# Changing a nanobody against a Clostridioides difficile response regulator

The target is a two-component response regulator from Clostridioides difficile.

Target sequence: MAFRVKAHLRRLSYFSDAQNESKNLNNNEEKIISFGPYILNESRAELIKDGKSIGLSAKELKILSLFAHNQNQIISKEKLWDKVWGEDYVGFDNTIMVHIRKIREKLEDNPSKPEYILTIKGLGYKLAVKED

Starting nanobody, numbered sequentially along the chain: QVQLQESGGGLVQAGGSLRLSCAVSGSLSRFPLMGWYRQAPGKQREFVASIDTGGSTFYRDSVKGRFTISRDNAKNTVYLQMNSLKPEDTAVYYCNAPRRISRPIRYYNMYWGQGTQVTVSS

The predicted pose of the binder on its target:
Amino acid sequence: MAFRVKAHLRRLSYFSDAQNESKNLNNNEEKIISFGPYILNESRAELIKDGKSIGLSAKELKILSLFAHNQNQIISKEKLWDKVWGEDYVGFDNTIMVHIRKIREKLEDNPSKPEYILTIKGLGYKLAVKED
Amino acid sequence: QVQLQESGGGLVQAGGSLRLSCAVSGSLSRFPLMGWYRQAPGKQREFVASIDTGGSTFYRDSVKGRFTISRDNAKNTVYLQMNSLKPEDTAVYYCNAPRRISRPIRYYNMYWGQGTQVTVSS
Repeated sequence: MAFRVKAHLRRLSYFSDAQNESKNLNNNEEKIISFGPYILNESRAELIKDGKSIGLSAKELKILSLFAHNQNQIISKEKLWDKVWGEDYVGFDNTIMVHIRKIREKLEDNPSKPEYILTIKGLGYKLAVKED
Repeated sequence: QVQLQESGGGLVQAGGSLRLSCAVSGSLSRFPLMGWYRQAPGKQREFVASIDTGGSTFYRDSVKGRFTISRDNAKNTVYLQMNSLKPEDTAVYYCNAPRRISRPIRYYNMYWGQGTQVTVSS
């Protein structure tokens, strides 16, 4: 079977300024997931957008990874809480909303009119990706 | 576990040639796609060349005609022949093997070597 290097893989890059002290704990192996125009580097907790690497907090990584592995599927607030926080659901919709907002600020061109991380009123959230 | 080991880097004068090697632990045939990337100080890692099992190659525009990627399955080795080297080619060169973990989502395990330094002096 013949494979070509996909265009999204060719856009893989790191911001490598002199002050970036990122630890390469698994520098011979990285897990990446591509969705739409983005690449999520799960091993480095980085979102690659427009060839630039944007760091993610631990919770932001868990949330975005969950969405990226369940593209175009609705994830209820309850499921999101269980998978990311893993505690009794004494859930605060506000906590989820704050983290969704932070992810949108990093990922969306216009966070107040998201194209990718969508709120599905009454049901939860979805990472919407159009594939060619 | 997959291990990739680069070798063949060094110091060379502009216009010179180097041949990089990437030894793959286990069988190279398990990797339908192999590639080379490079990273100069203060710059982002960038794609250089790739080759699939059918021998189809793809090159970054700036190296077309000067660099040739090849694979030898019997030796479990991928090569990058670099001719007509320029100072701008100075970088650490990394061997790369993407392995797709899942379909239909685009989820990969990206294997990297430790890198080999290429320095082209004027």

All structures and binding outcomes here come from computation, not measurement.

## Candidate 1: P98->F, Y111->W

With these CDR3 changes, the nanobody is expected to be a stronger binder. Position 98 leaves target L9 for the hydrophobic V5 and I32, which suit a phenyl ring. The broader W111 keeps target E29 and adds N28. The pose also shifts, so neither change earns sole credit. Both enter the parent sequence.

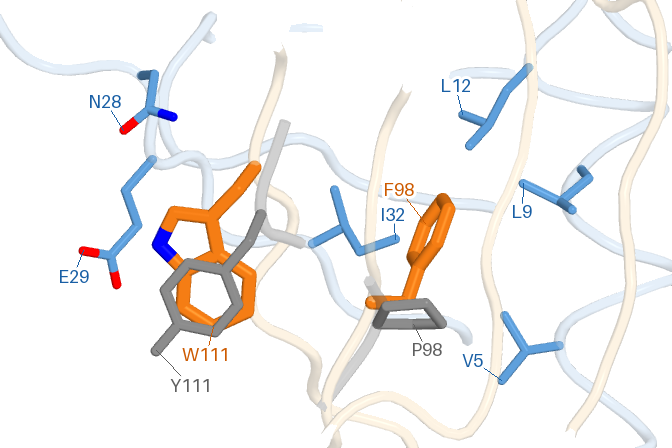
P98->F and Y111->W near target V5, N28, E29 and I32, with old side chains gray, new ones orange and target residues blue. Throughout, dashed lines are the polar contacts of just the one model drawn; the text follows the consensus of the predictions, so the two can differ.

## Candidate 2: L33->M, R100->L, R103->S, R106->P

This candidate comes out behind in the prediction and is dropped. In CDR1, M33 adds target K6, while CDR3 positions 100 and 103 still lack steady contacts. P106 keeps a backbone hydrogen bond with target S34 but loses arginine's additional bond to it, a possible cost.

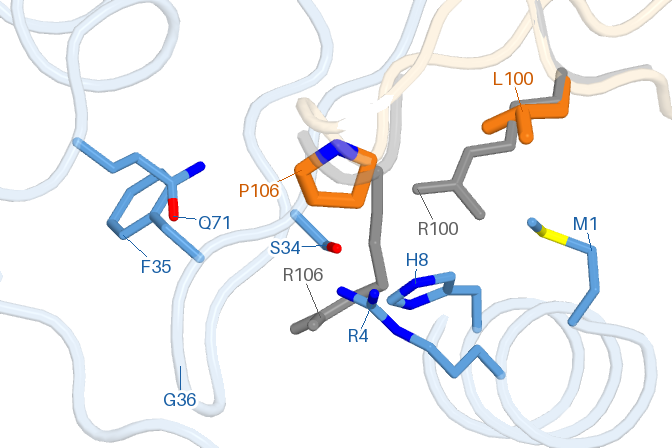
R106->P and R100->L, with target H8, S34 and G36.

## Candidate 3: F58->L, F98->I, Y107->L, W111->Y

A weaker binder is expected, so the parent sequence stays. In CDR3, L107 has no hydroxyl to bond with target E42 and also loses I32. I98 and Y111 fall back to the starting design's contacts, and L58 in CDR2 loses target K6. Any of these could contribute.

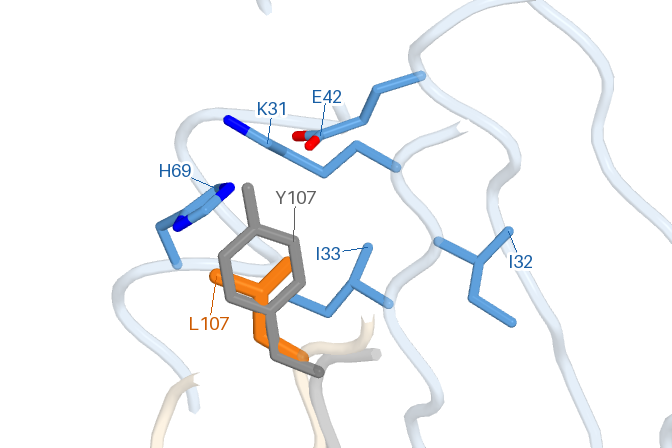
Y107->L beside target K31, I32, I33, E42 and H69.

## Candidate 4: F98->Y, Y107->A

The prediction puts this pair far behind, and neither is kept. Y98 still finds hydrophobic partners in target L9, L12 and I32. A107, however, only grazes target I32 and I33, giving up K31, E42 and H69. Removing that tyrosine is the likelier cause.

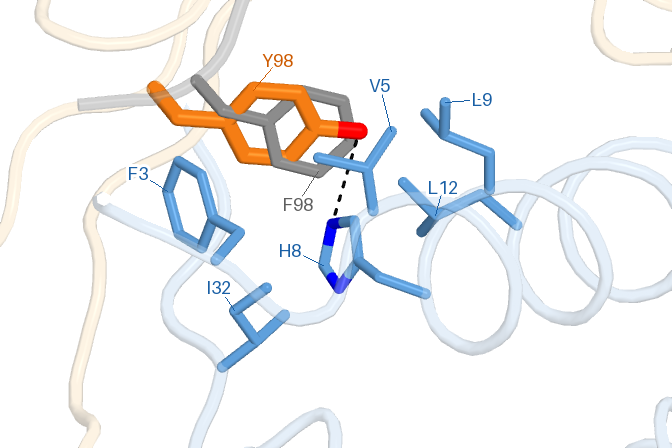
F98->Y among target V5, L9, L12 and I32.

## Candidate 5: F98->I, Y107->L, W111->Y

These changes come out behind the parent sequence in the prediction and are discarded. They repeat candidate 3 with F58 intact, so the setback does not require F58->L. Again L107 loses the bond to target E42, I98 leaves target V5 and I32, and Y111 leaves target N28.

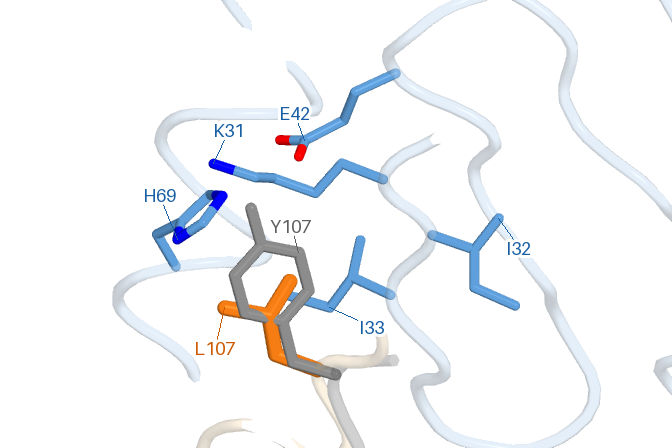
Y107->L with target I32, I33 and E42.

## Candidate 6: P32->I, F58->A, I105->M, R106->P

The result is expected to be a much weaker binder and is set aside. Binder I32 in CDR1 makes no steady contact, and M105 keeps target H69. The small A58 loses target K6, P106 loses a bond to target S34, and framework W112 loses one to target E30. These losses may add up.

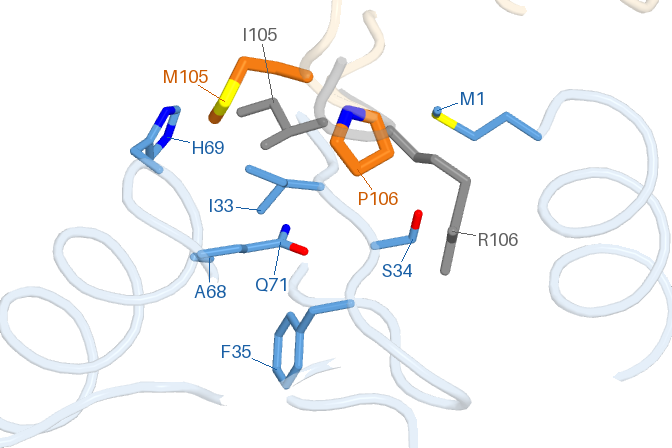
R106->P and I105->M near target S34 and H69.

## Candidate 7: F58->L, R103->K, I105->Y, Y108->L

This set falls far behind in the prediction and is dropped. The nanobody cannot be placed reliably, so its new contacts are unknown. In the parent sequence, Y108 of CDR3 lies against target I32 and pairs with its backbone. Leucine may support that pairing poorly, but its effect is not isolated.

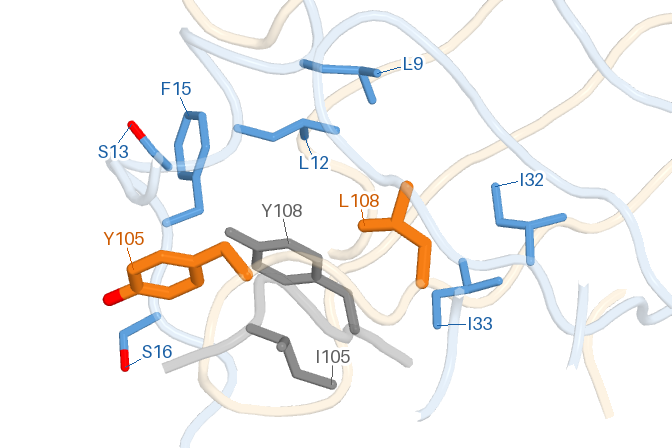
Y108->L and I105->Y, with target L12, I32 and I33.

## Candidate 8: S50->T, G54->D, F58->W, R100->T

Much weaker binding is predicted, and the parent sequence stands. T50 and D54 in CDR2 have no lasting contacts, nor does T100. The bulkier W58 keeps target K6 but loses R10, and binder F98 slips off target I32. These modest losses do not fully explain the drop.

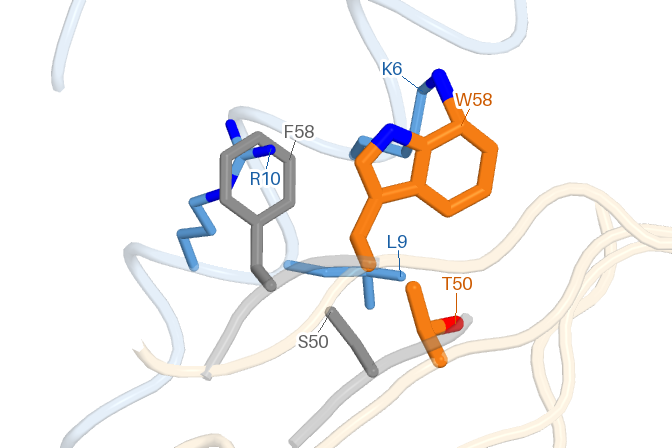
F58->W and S50->T near target K6, L9 and R10.

## Candidate 9: F58->L, N109->T

The pair comes out about level in the prediction and is not adopted. L58 retains target K6 and R10, suggesting that a ring is unnecessary there. T109 in CDR3 touches target E29 without asparagine's hydrogen bond, while binder D61 gains a possibly compensating salt bridge to target R10.

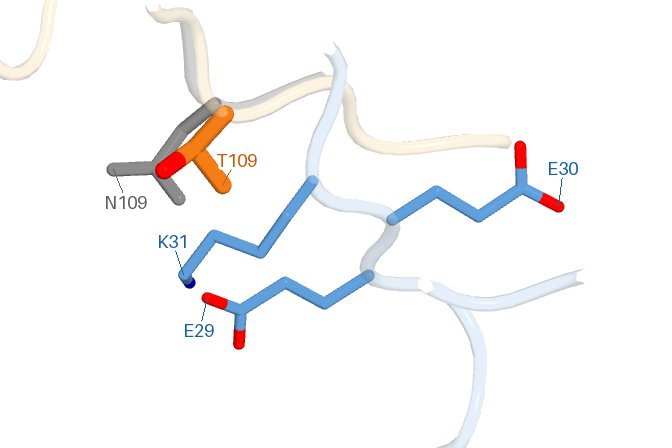
N109->T beside target E29, E30 and K31.

## Candidate 10: D52->T, Y108->W, M110->H

This candidate is expected to be a far weaker binder and is discarded. No reliable pose emerges. In the parent sequence, Y108 and M110 pair with the backbone of target I32 and E30, and M110 also touches target F15. A larger ring at 108 or a polar one at 110 may disrupt this arrangement.

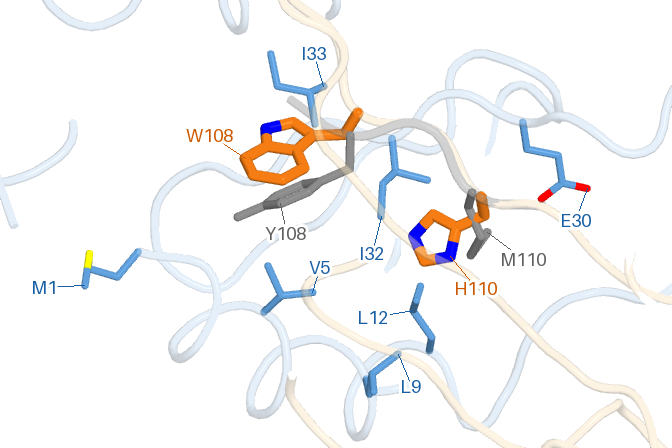
Y108->W and M110->H laid onto the parent sequence's pose, near target E30 and I32.

## Candidate 11: P32->S, D52->W, F58->L, P104->T

Together these come out ahead in the prediction and form the new parent sequence. In CDR2, where D52 had no steady partner, tryptophan reaches target H8 and L9, plausibly burying more of that helix. The pose shifts: L58 trades target K6 for Y14, and framework Y37 bonds to the backbone of target S13. S32 and T104 make no steady contacts, though replacing prolines could alter their loops.

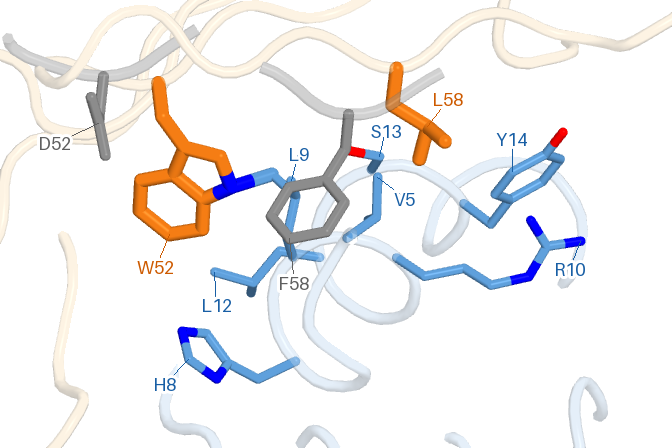
F58->L and D52->W along target H8, L9, R10 and Y14.

## Candidate 12: S56->N, F98->Y, I105->Q

The prediction is for a weaker binder, so none is kept. N56 in CDR2 brushes target L9, Y98 adds a bond to the backbone of target L12, and Q105 leaves target H69 to bond with Q71. New hydrogen bonds may fail to repay the cost of taking polar groups out of water.

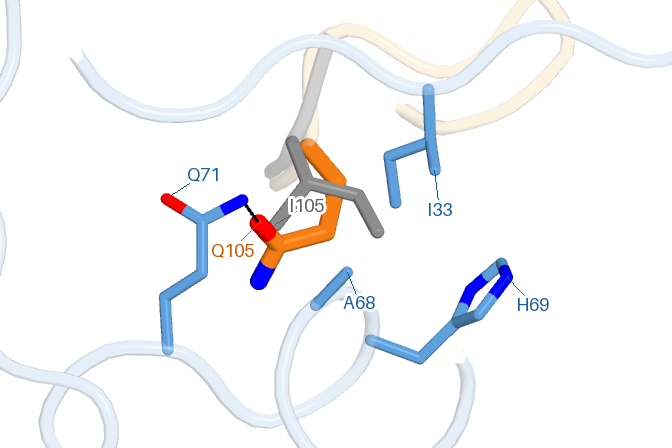
I105->Q near target H69 and Q71.

## Candidate 13: T57->S, I101->F, R106->G, Y107->F

This combination lands far behind in the prediction and is dropped. Without a dependable pose, only the old contacts offer clues. Glycine removes the side chain that touched target H8 and formed a salt bridge with E131, and F107 lacks the hydroxyl for bonding to target E42.

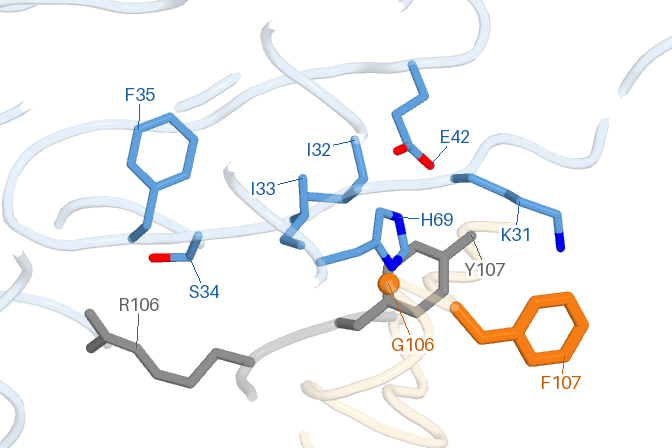
R106->G and Y107->F laid onto the parent sequence's pose, near target S34 and E42.

## Candidate 14: Y59->Q, F98->P

A much weaker binder is expected, and the parent sequence remains. Restoring proline at 98 removes contact with target L12 and F15, probably leaving hydrophobic surface uncovered. In CDR2, Q59 loses a faint touch on target Y14, and neighbouring L58 loses that residue too.

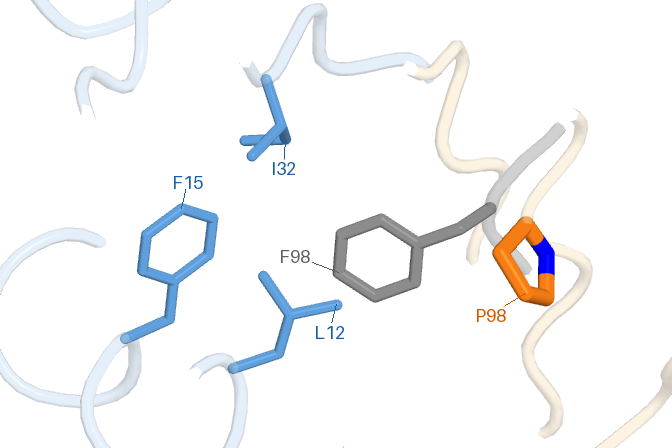
F98->P beside target L12, F15 and I32.

## Candidate 15: R99->K, R103->P, N109->T

These CDR3 changes come out ahead in the prediction and join the parent sequence. T109 keeps the hydrogen bond to target K31 and now rests against E29 instead of bonding to it. Binder I101 gains firmer contact with target K31. K99 and P103 have no steady partners, so any contribution may come through loop shape.

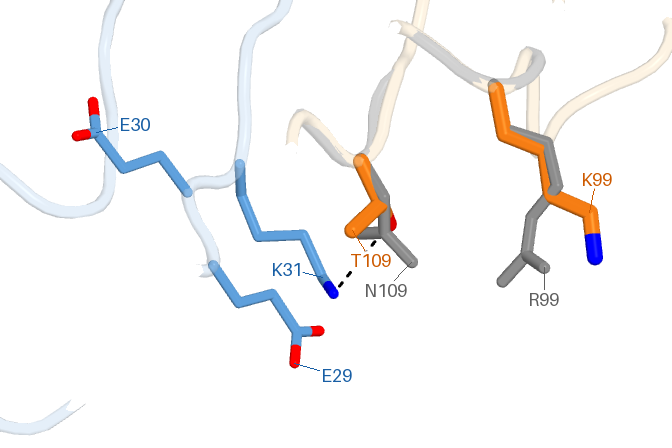
N109->T and R99->K, with target E29, E30 and K31.

## Candidate 16: S50->G, L58->Y, I105->Y

In the prediction this set trails far behind, and it is not kept. G50 loses serine's bond to target S13, and Y58 leaves target R10 and Y14 for L9. Y105 adds target Q71, but the pose shifts and binder Y37 also loses its bond to target S13. A disturbed fit along the helix seems a likely cause.

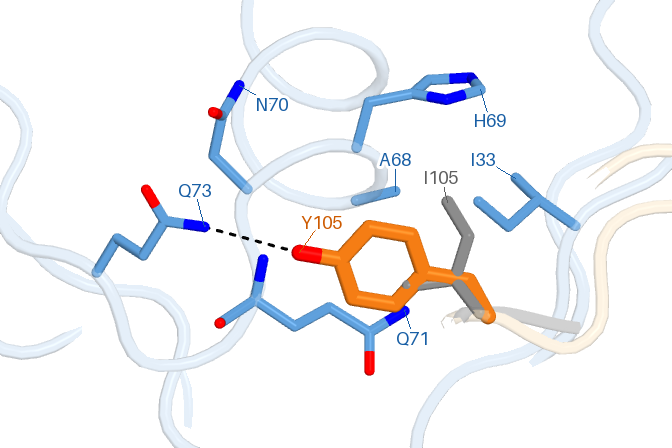
I105->Y near target H69 and Q71.

## Candidate 17: W52->D, L58->E, Y107->E, T109->N

The candidate is expected to be a far weaker binder and is set aside. In a shifted pose, D52 forms a salt bridge with target K6, which E58 also touches, but they give up target L9, R10 and Y14. N109 bonds to target E29 instead of K31. E107 puts negative charge near target E42, probably turning a hydrogen bond into repulsion.

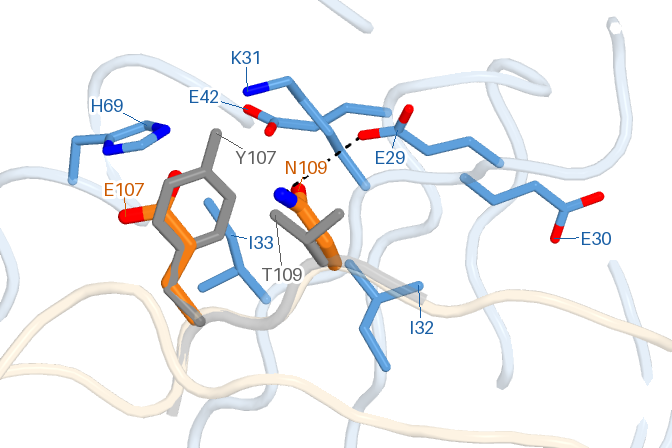
Y107->E and T109->N near target E29, K31 and E42.

## The resulting design

Candidate 15 is the best overall and comes out far ahead of the start in the prediction. It carries P32->S, D52->W, F58->L, P98->F, R99->K, R103->P, P104->T, N109->T and Y111->W.

Final sequence: QVQLQESGGGLVQAGGSLRLSCAVSGSLSRFSLMGWYRQAPGKQREFVASIWTGGSTLYRDSVKGRFTISRDNAKNTVYLQMNSLKPEDTAVYYCNAFKRISPTIRYYTMWWGQGTQVTVSS

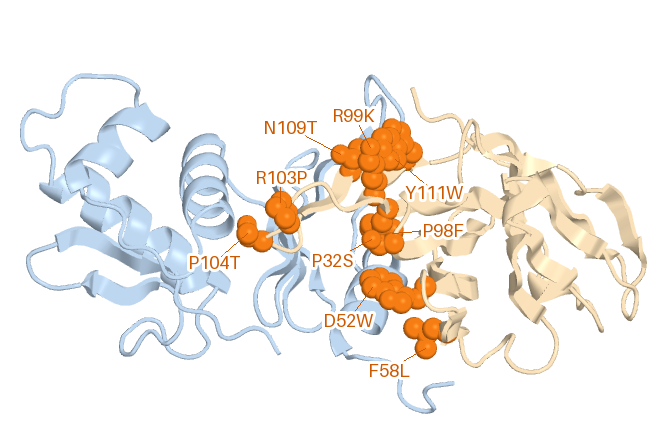
The final complex, with the target pale blue, the binder pale orange and changed side chains as orange spheres.

## What this target wants from a binder

The predictions favor a CDR3 running alongside the target's strand, with binder R106, Y108, M110 and framework W112 pairing with the backbone of target S34, I32, E30 and N28. They favor tyrosine at 107, whose ring covers target K31 to I33 and H69 while its hydroxyl can bond to E42.

On the helix side, they favor hydrophobic groups: W52 against target L9, L58 against target R10 and Y14, and F98 against target F15. Binder Y37 and S50 supply hydrogen bonds to target S13.

Because changes come in groups, blame at single positions remains an inference. Still, every candidate replacing I105, R106, Y107 or Y108 falls behind in the prediction. The results argue against shrinking 107 or making it acidic, restoring proline at 98, and trading hydrophobic contact merely for extra polar bonds.